Side-chain swaps in a minibinder against a Legionella phosphoribohydrolase

The target is cytokinin riboside 5'-monophosphate phosphoribohydrolase from Legionella.

Target sequence: MKTICVYLGANPGNNDSFKHAVIELAHEIVKLNLSLVYGGSSLGLMGLLATTVKARGGKAIGVITNYLIDKEKPLATLDKLYVVDSMQERKQLMQQLADFFVVVPGGLGTLEEAIDTCNAIKIGQINKKIGFINVDGFFDSLFQFINNCKACGFLAHEYFTPEINPSVKALLKSLM

Starting binder sequence: MSSSSPSNTPAARRVRRALEEALDKYLAEHPEISPESRALMERLVDVYAADGVLDQSAEQTFRDIADVVRYVAREEAQ

The predicted pose of the binder on its target:
Amino acid sequence: MKTICVYLGANPGNNDSFKHAVIELAHEIVKLNLSLVYGGSSLGLMGLLATTVKARGGKAIGVITNYLIDKEKPLATLDKLYVVDSMQERKQLMQQLADFFVVVPGGLGTLEEAIDTCNAIKIGQINKKIGFINVDGFFDSLFQFINNCKACGFLAHEYFTPEINPSVKALLKSLM
Amino acid sequence: MSSSSPSNTPAARRVRRALEEALDKYLAEHPEISPESRALMERLVDVYAADGVLDQSAEQTFRDIADVVRYVAREEAQ
Repeated sequence: MKTICVYLGANPGNNDSFKHAVIELAHEIVKLNLSLVYGGSSLGLMGLLATTVKARGGKAIGVITNYLIDKEKPLATLDKLYVVDSMQERKQLMQQLADFFVVVPGGLGTLEEAIDTCNAIKIGQINKKIGFINVDGFFDSLFQFINNCKACGFLAHEYFTPEINPSVKALLKSLM
Repeated sequence: MSSSSPSNTPAARRVRRALEEALDKYLAEHPEISPESRALMERLVDVYAADGVLDQSAEQTFRDIADVVRYVAREEAQ
């Protein structure tokens, strides 16, 4: 059984398109017999994703810091909850557990997790794929910045090729 | 107050009752619903109720539940 790590926001966002993408992702996770690893929260898009996976009989694993438990309110029905002491340990464990990574629109915490993983892949610390679900062009500016890094010589083209697609199914097909 | 099981707290029971009321209303309005779809709605209610906390109204939470169930039903019909 392969494990997908999903980075996404604790807030629901301001558009039904975000919820729809999360619902589709949860369905594909169960359909493809993937185990879910995520931040552990019961709130917002994180809660929608994991609740849907669990209700459909899938496996969901959370990784949270001890100091965020009260704020993020871990989902009670998780198959496993890892409690770690720092954000660095949280990211490291999520990266170790996962076979590949998917990023859903979210805030600065989601972006930080995604970029940390992108850099770990770029420097060869992990040899795994990452992809971005580009709901309504949400990640267009980020990918323009990455292209600027490449064009200006700060990022080698052949060492860093994260996937991006507005379609959940197409993205997962390219990562698997 | 404190429970050995999240699904048995007073807060979890209040959440369950609110979601079950929304479910009953939905089923009355959709008598054509399949047994499979109904069972999935009930499981979603169970998972949400186990936390004893909702970050939005029970009505909005149930709309999300219904969206999930409709999506799954469309996909499995193909």

Every structure and binding outcome here is a computational prediction, and none comes from an experiment.

The first mutant pairs the binder swaps D67->G and Y71->T, which probably impair binding severely compared with the starting design. On helix 3, Y71 lies against the target's I23, E24 and H27, while D67 only grazes I23. Threonine cannot cover the same surface as a ring, and glycine tends to loosen a helix, so either could be responsible. The mutant cannot be placed reliably on the target, and the starting design remains the running best.

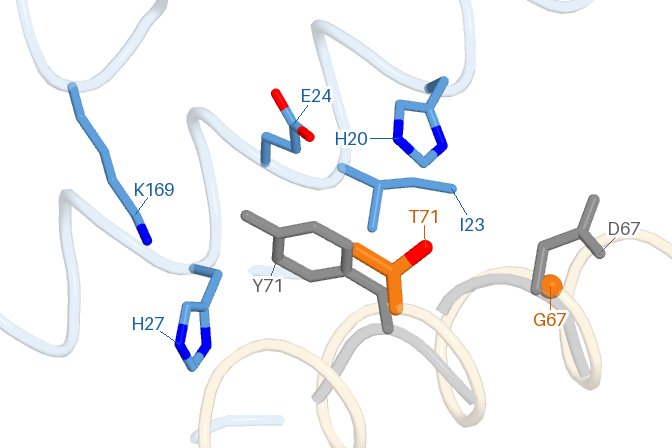
Y71->T and D67->G near target H20, I23, E24, H27 and K169, with old side chains gray, new ones orange and target residues blue. These views use one predicted model apiece and draw its polar contacts as dashes; some don't hold up in repeat predictions, and the text doesn't count them.

In terms of predicted binding, D51->S with V53->A is neither a gain nor a loss. On helix 2, D51 rests on target L75 and hydrogen-bonds to the backbone of A76; serine loses that bond and only brushes S42 and L75. In the following binder loop, alanine keeps valine's contact with target K73. Smaller side chains seem tolerable here, but neither swap is kept.

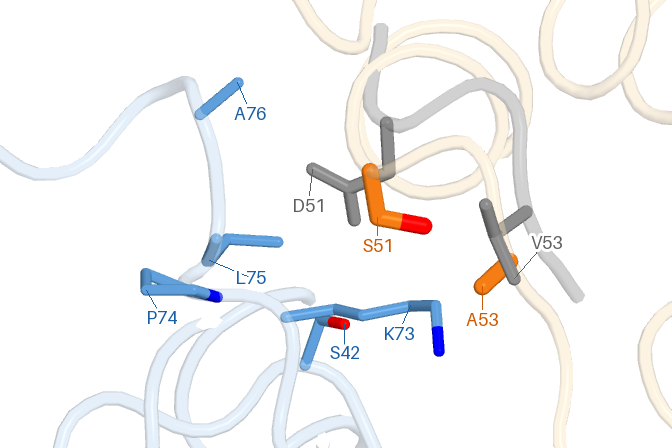
D51->S and V53->A beside target S42 and K73 through A76.

It seems that the mutant carrying R43->L and Q56->H binds far less strongly than the running best, and the prediction yields no dependable complex. R43, on helix 2, touches target A55 and hydrogen-bonds to its backbone, which a leucine side chain cannot do. Loop residue Q56 hardly reaches target K19. That makes the lost arginine the likelier cause, although the swaps are not tested separately.

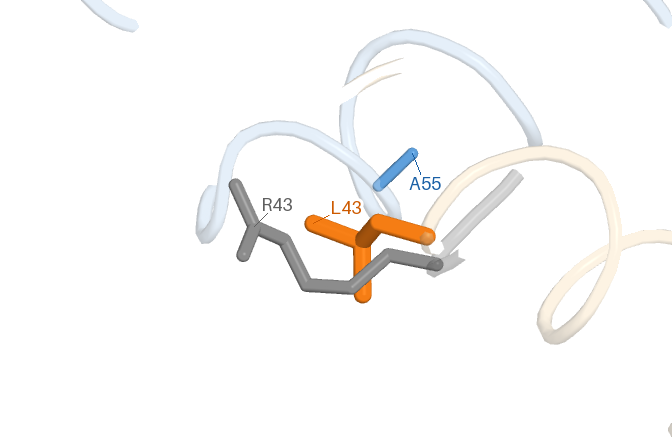
R43->L beside target A55.

The model suggests that D67->V with Y71->W leaves affinity much lower than before. Tryptophan still covers target I23, E24 and H27, and valine only skims H20 and I23. Elsewhere, binder Y48 gains a hydrogen bond to target T51, but binder L44 and V68 lose their packing against T51 and T52, respectively. The larger ring may shift how the helices sit, or valine may suit helix 3 poorly.

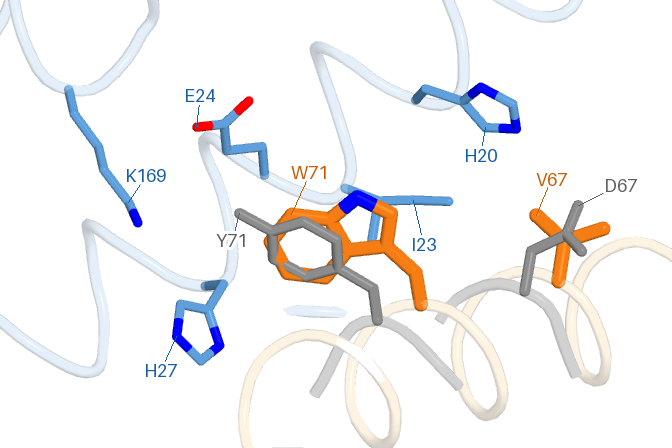
Y71->W and D67->V near target H20, I23, E24 and H27.

The swaps D51->Q and V53->E are evaluated together, and the predicted effect on binding is favorable. Glutamine retains aspartate's contacts with target L75 and A76 and, being longer and able to donate hydrogen bonds, also bonds to S42 and the backbone of P74. Glutamate lies against target K73 as valine does, but adds a salt bridge. Binder D67 also picks up a salt bridge to target K19. Either swap could supply the gain, and both are carried into the new running best.

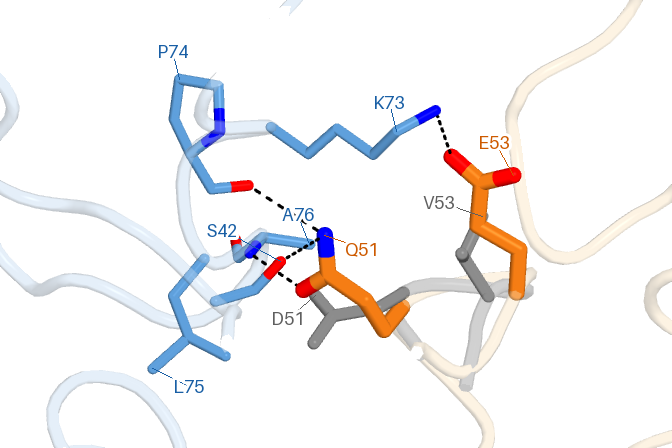
D51->Q and V53->E beside target S42 and K73 through A76.

A50->W with V68->G probably impairs binding greatly, and no trustworthy bound arrangement emerges. V68, on helix 3, nestles against target I23 and T52, and glycine has no side chain to fill that space. A50, on helix 2, sits just within reach of target A76 and T77, where tryptophan might be too bulky. A gap, crowding or both could explain the result.

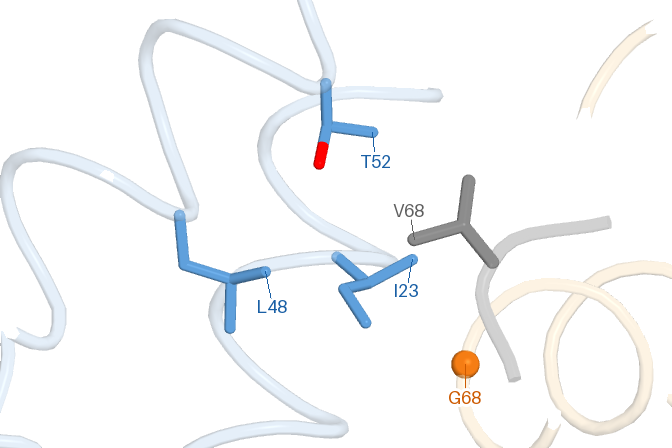
V68->G among target I23, L48 and T52.

For predicted binding, L40->F with D55->P is a step backward from the running best. On helix 2, phenylalanine meets target A55 and R56 just as leucine does. In the loop, proline stays against target L43 but gives up aspartate's hydrogen bond to the G44 backbone, and binder Q51 loses its bond to target S42. These losses hint at a loop disturbed by rigid proline, without clearing phenylalanine.

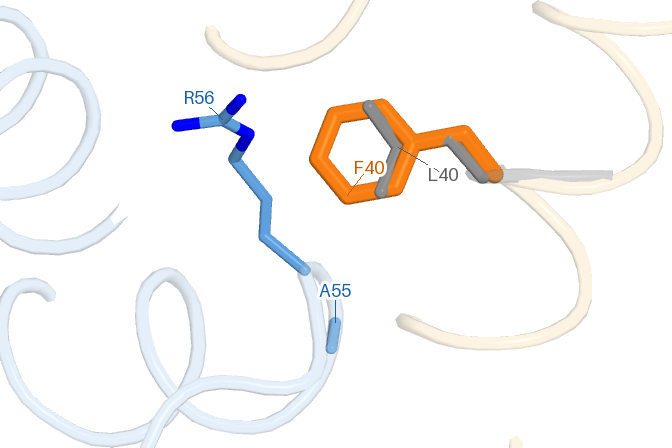
L40->F beside target A55 and R56.

The mutant with E53->D and E76->Q is expected to bind less strongly than the running best. The shorter aspartate keeps the salt bridge to target K73 but no longer packs against it. Near the end of helix 3, neutral glutamine forfeits E76's salt bridge to target R56. A new hydrogen bond from binder Q51 to the K73 backbone apparently does not compensate.

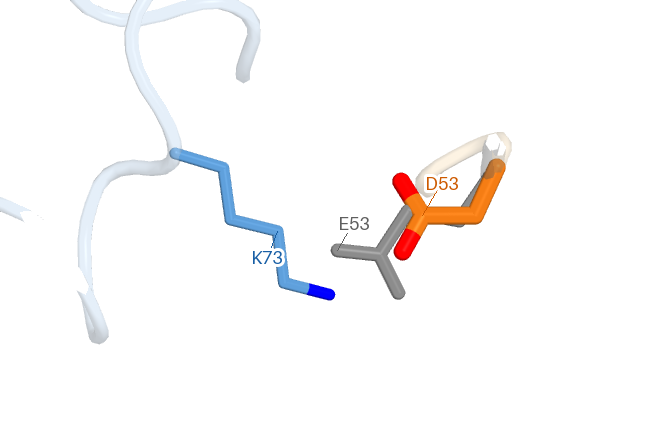
E53->D beside target K73.

The model suggests that Y71->S with E75->H lowers affinity sharply. Serine retains only a faint touch on target I23, where tyrosine spans I23, E24 and H27. A helical turn later, histidine keeps E75's contact with H27 and removes a negative charge close to target E28, but sacrifices the salt bridge to K169. Binder D67 also loses its bridge to target K19. The lost packing and charge pairing plausibly outweigh any relief from repulsion.

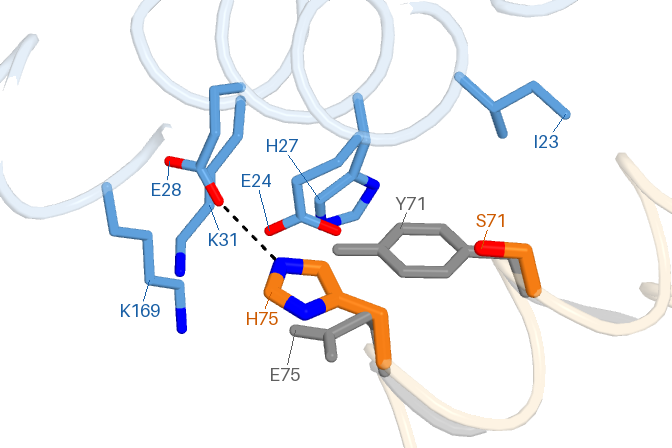
E75->H and Y71->S near target I23, E24, H27, E28 and K169.

When Q51->N and E76->D are assessed for binding, the computed call is neutral. Asparagine preserves the hydrogen bonds to target S42 and A76, though not to P74. Aspartate loses the salt bridge to target R56, and binder D67 loses its bridge to K19. A shorter amide thus appears adequate at position 51, and neither bridge looks essential. The running best keeps Q51 and E76.

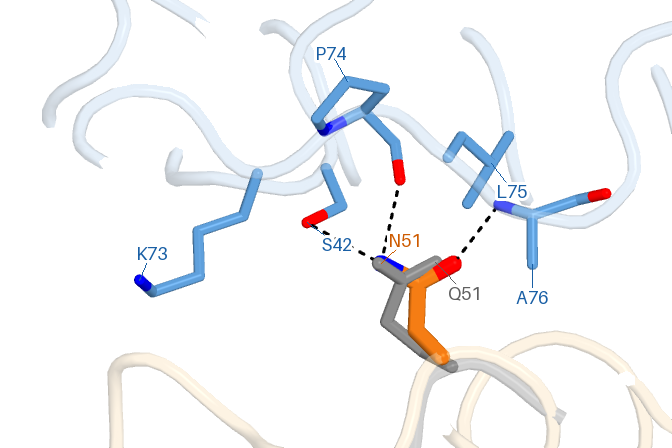
Q51->N beside target S42 and K73 through A76.

Y48->S with V72->N probably makes little difference to binding. On helix 2, serine gives up most of tyrosine's contact with target T51. On helix 3, asparagine replaces valine's packing against target R56 with a hydrogen bond, while binder E76 loses its salt bridge to that arginine. The changes may offset each other, or both positions may be forgiving. Neither swap is adopted.

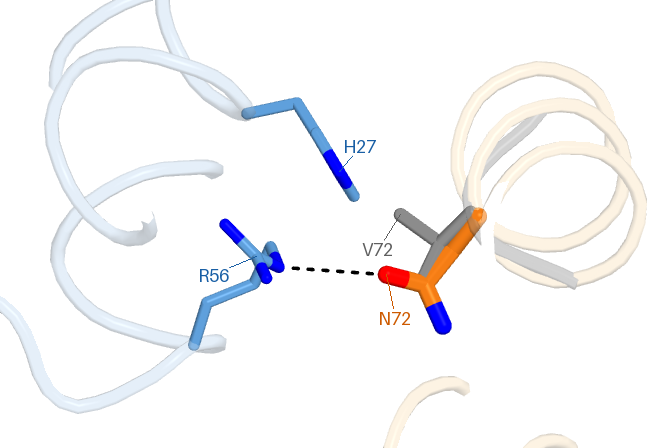
V72->N near target H27 and R56.

In terms of modelled binding, Q51->T with E76->I is a long step backward, with no convincing fit to the target. Threonine is probably too short for glutamine's hydrogen bonds to target S42, P74 and A76, and isoleucine cannot form a salt bridge with R56. Since earlier mutants tolerate serine at 51 and the loss of that bridge, threonine's branched shape or isoleucine's nonpolar bulk may matter more.

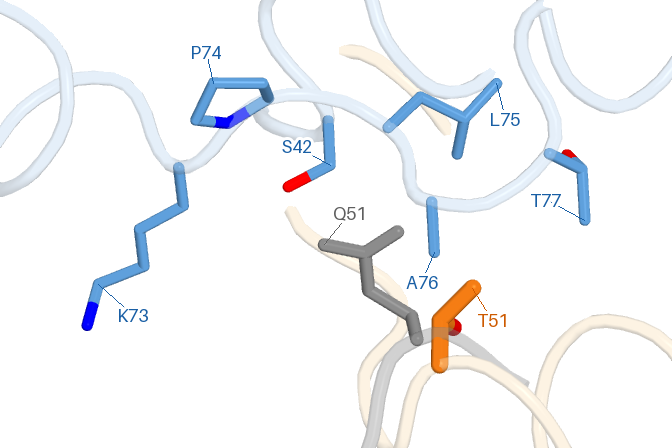
Q51->T laid onto the earlier design's pose, near target S42 and K73 through T77.

It seems from the prediction that the mutant with Q51->V and E75->W binds much more weakly than the running best. Valine touches target S42 but makes none of glutamine's hydrogen bonds. Tryptophan lies on target E24 and H27, without the salt bridge to K169. Binder R43 and V47 also stop packing against target A55, suggesting that helix 2 sits less snugly.

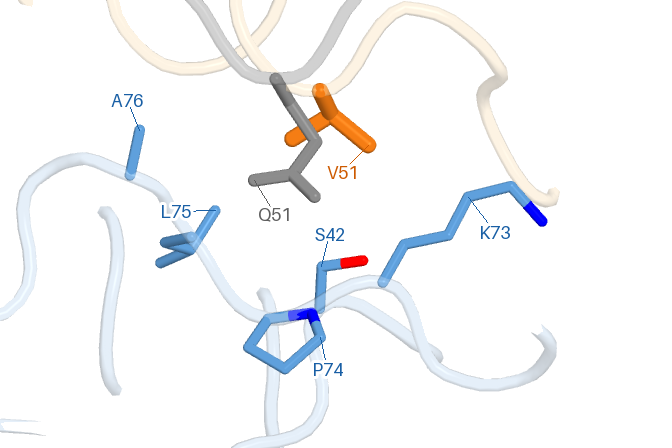
Q51->V beside target S42 and K73 through A76.

According to the model, V68->R with Y71->H leaves affinity far below that of the running best. Arginine brings a long, charged side chain to valine's close fit against target I23 and T52, while histidine offers I23, E24 and H27 a smaller, more polar ring than tyrosine. Either could unseat helix 3, but the predicted complex is too uncertain to show new contacts.

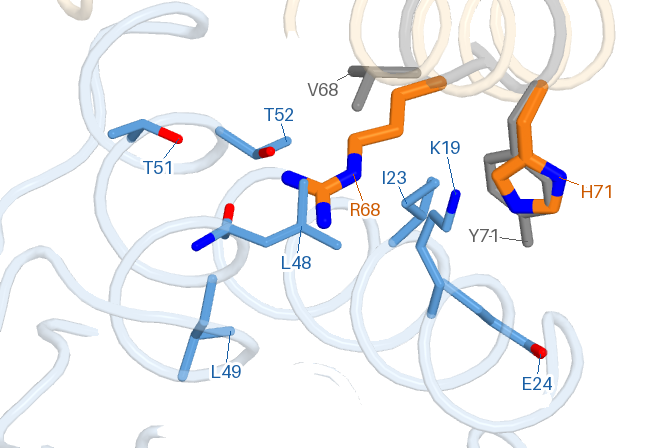
V68->R and Y71->H laid onto the earlier design's pose, near target K19, I23, E24, L48 and T52.

D55->N and E76->Y are evaluated as a pair, and the predicted call on binding is unfavorable. Asparagine stays on target L43 but shifts its hydrogen bonding from G44 to S42, while binder Q51 loses its own bond to S42. The two amides may be competing for one partner. Tyrosine at 76 replaces the salt bridge to target R56 with a glancing contact and may share the blame.

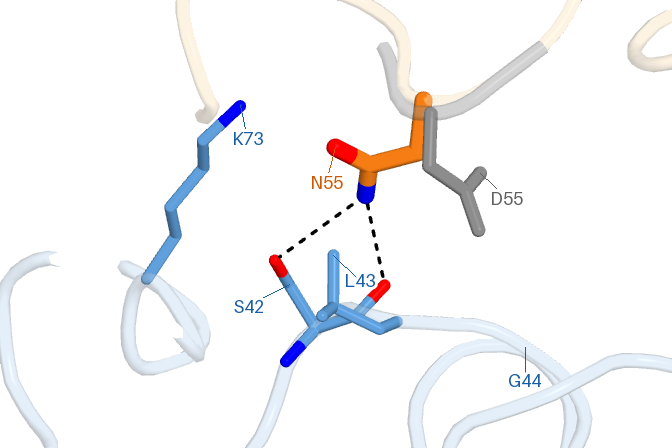
D55->N near target S42, L43, G44 and K73.

Q51->I with V68->I probably weakens binding by a wide margin. Isoleucine at 51 rests on target S42 and L75 without glutamine's hydrogen bonds, while at 68 it adds target L48 to valine's contacts with I23 and T52. Binder R43 and V47 again lose their packing against target A55. The same pattern accompanies Q51->V, which points toward the branched, nonpolar residue at 51, although crowding at 68 remains possible.

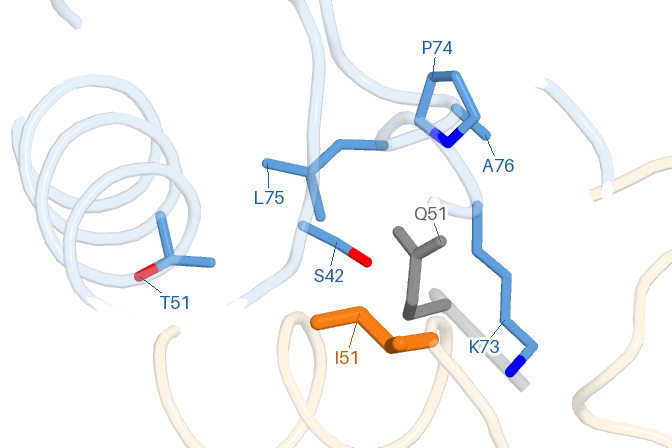
Q51->I near target S42, T51 and K73 through A76.

In terms of predicted binding, M1->Q with V47->L is an improvement over the running best. On helix 2, leucine keeps valine's contacts with target T51, A55 and T77 and extends to K54. Binder V72 gains contact with target H27, while binder R43 stops packing against A55 but keeps its hydrogen bond. Position 1 has no lasting contact with the target before or after, so leucine's longer reach and preference for helices are the likelier explanation. Both swaps are kept.

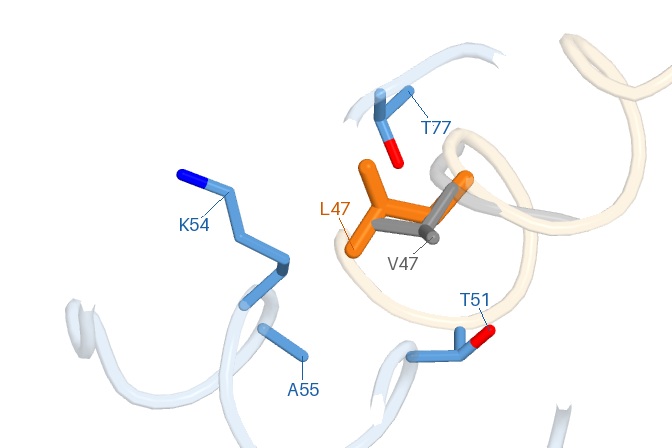
V47->L among target T51, K54, A55 and T77.

The best design overall carries M1->Q, V47->L, D51->Q and V53->E. It is predicted to bind far better than the starting design, with a confidently modelled interface.

Final binder sequence: QSSSSPSNTPAARRVRRALEEALDKYLAEHPEISPESRALMERLVDLYAAQGELDQSAEQTFRDIADVVRYVAREEAQ

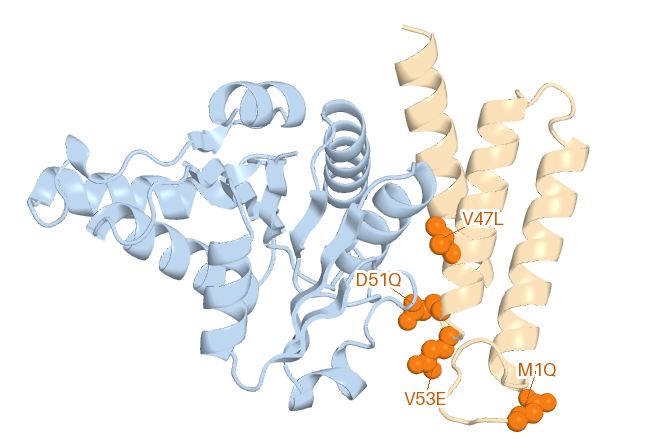
The whole final complex, with the target pale blue, the binder pale orange and the side chains that differ from the start as orange spheres.

The predictions favor a binder that lays two helices on this target and supports them with well-matched polar contacts. On helix 2, leucines at 40, 44 and 47 cover the target surface around T51 and A55, and R43 hydrogen-bonds to the A55 backbone. Position 51 does best with an amide, glutamine or asparagine, that can bond to target S42 and the backbone at A76. In the binder loop, the favored residues are glutamate at 53, long enough to both pack and pair with target K73, and aspartate at 55, beside L43 and G44. On helix 3, they are a compact valine at 68 against target I23 and T52 and a tyrosine at 71 across I23, E24 and H27, with acidic neighbors facing K19 and K169.

Binder positions 48 and 72 look more forgiving, and the salt bridge from 76 appears dispensable. Because every swap is tested with a partner, the warnings remain inferences: the predictions disfavor threonine, valine or isoleucine at 51, replacing V68 or Y71 with either smaller or larger residues, and giving up the polar contacts of R43, D55 or E75.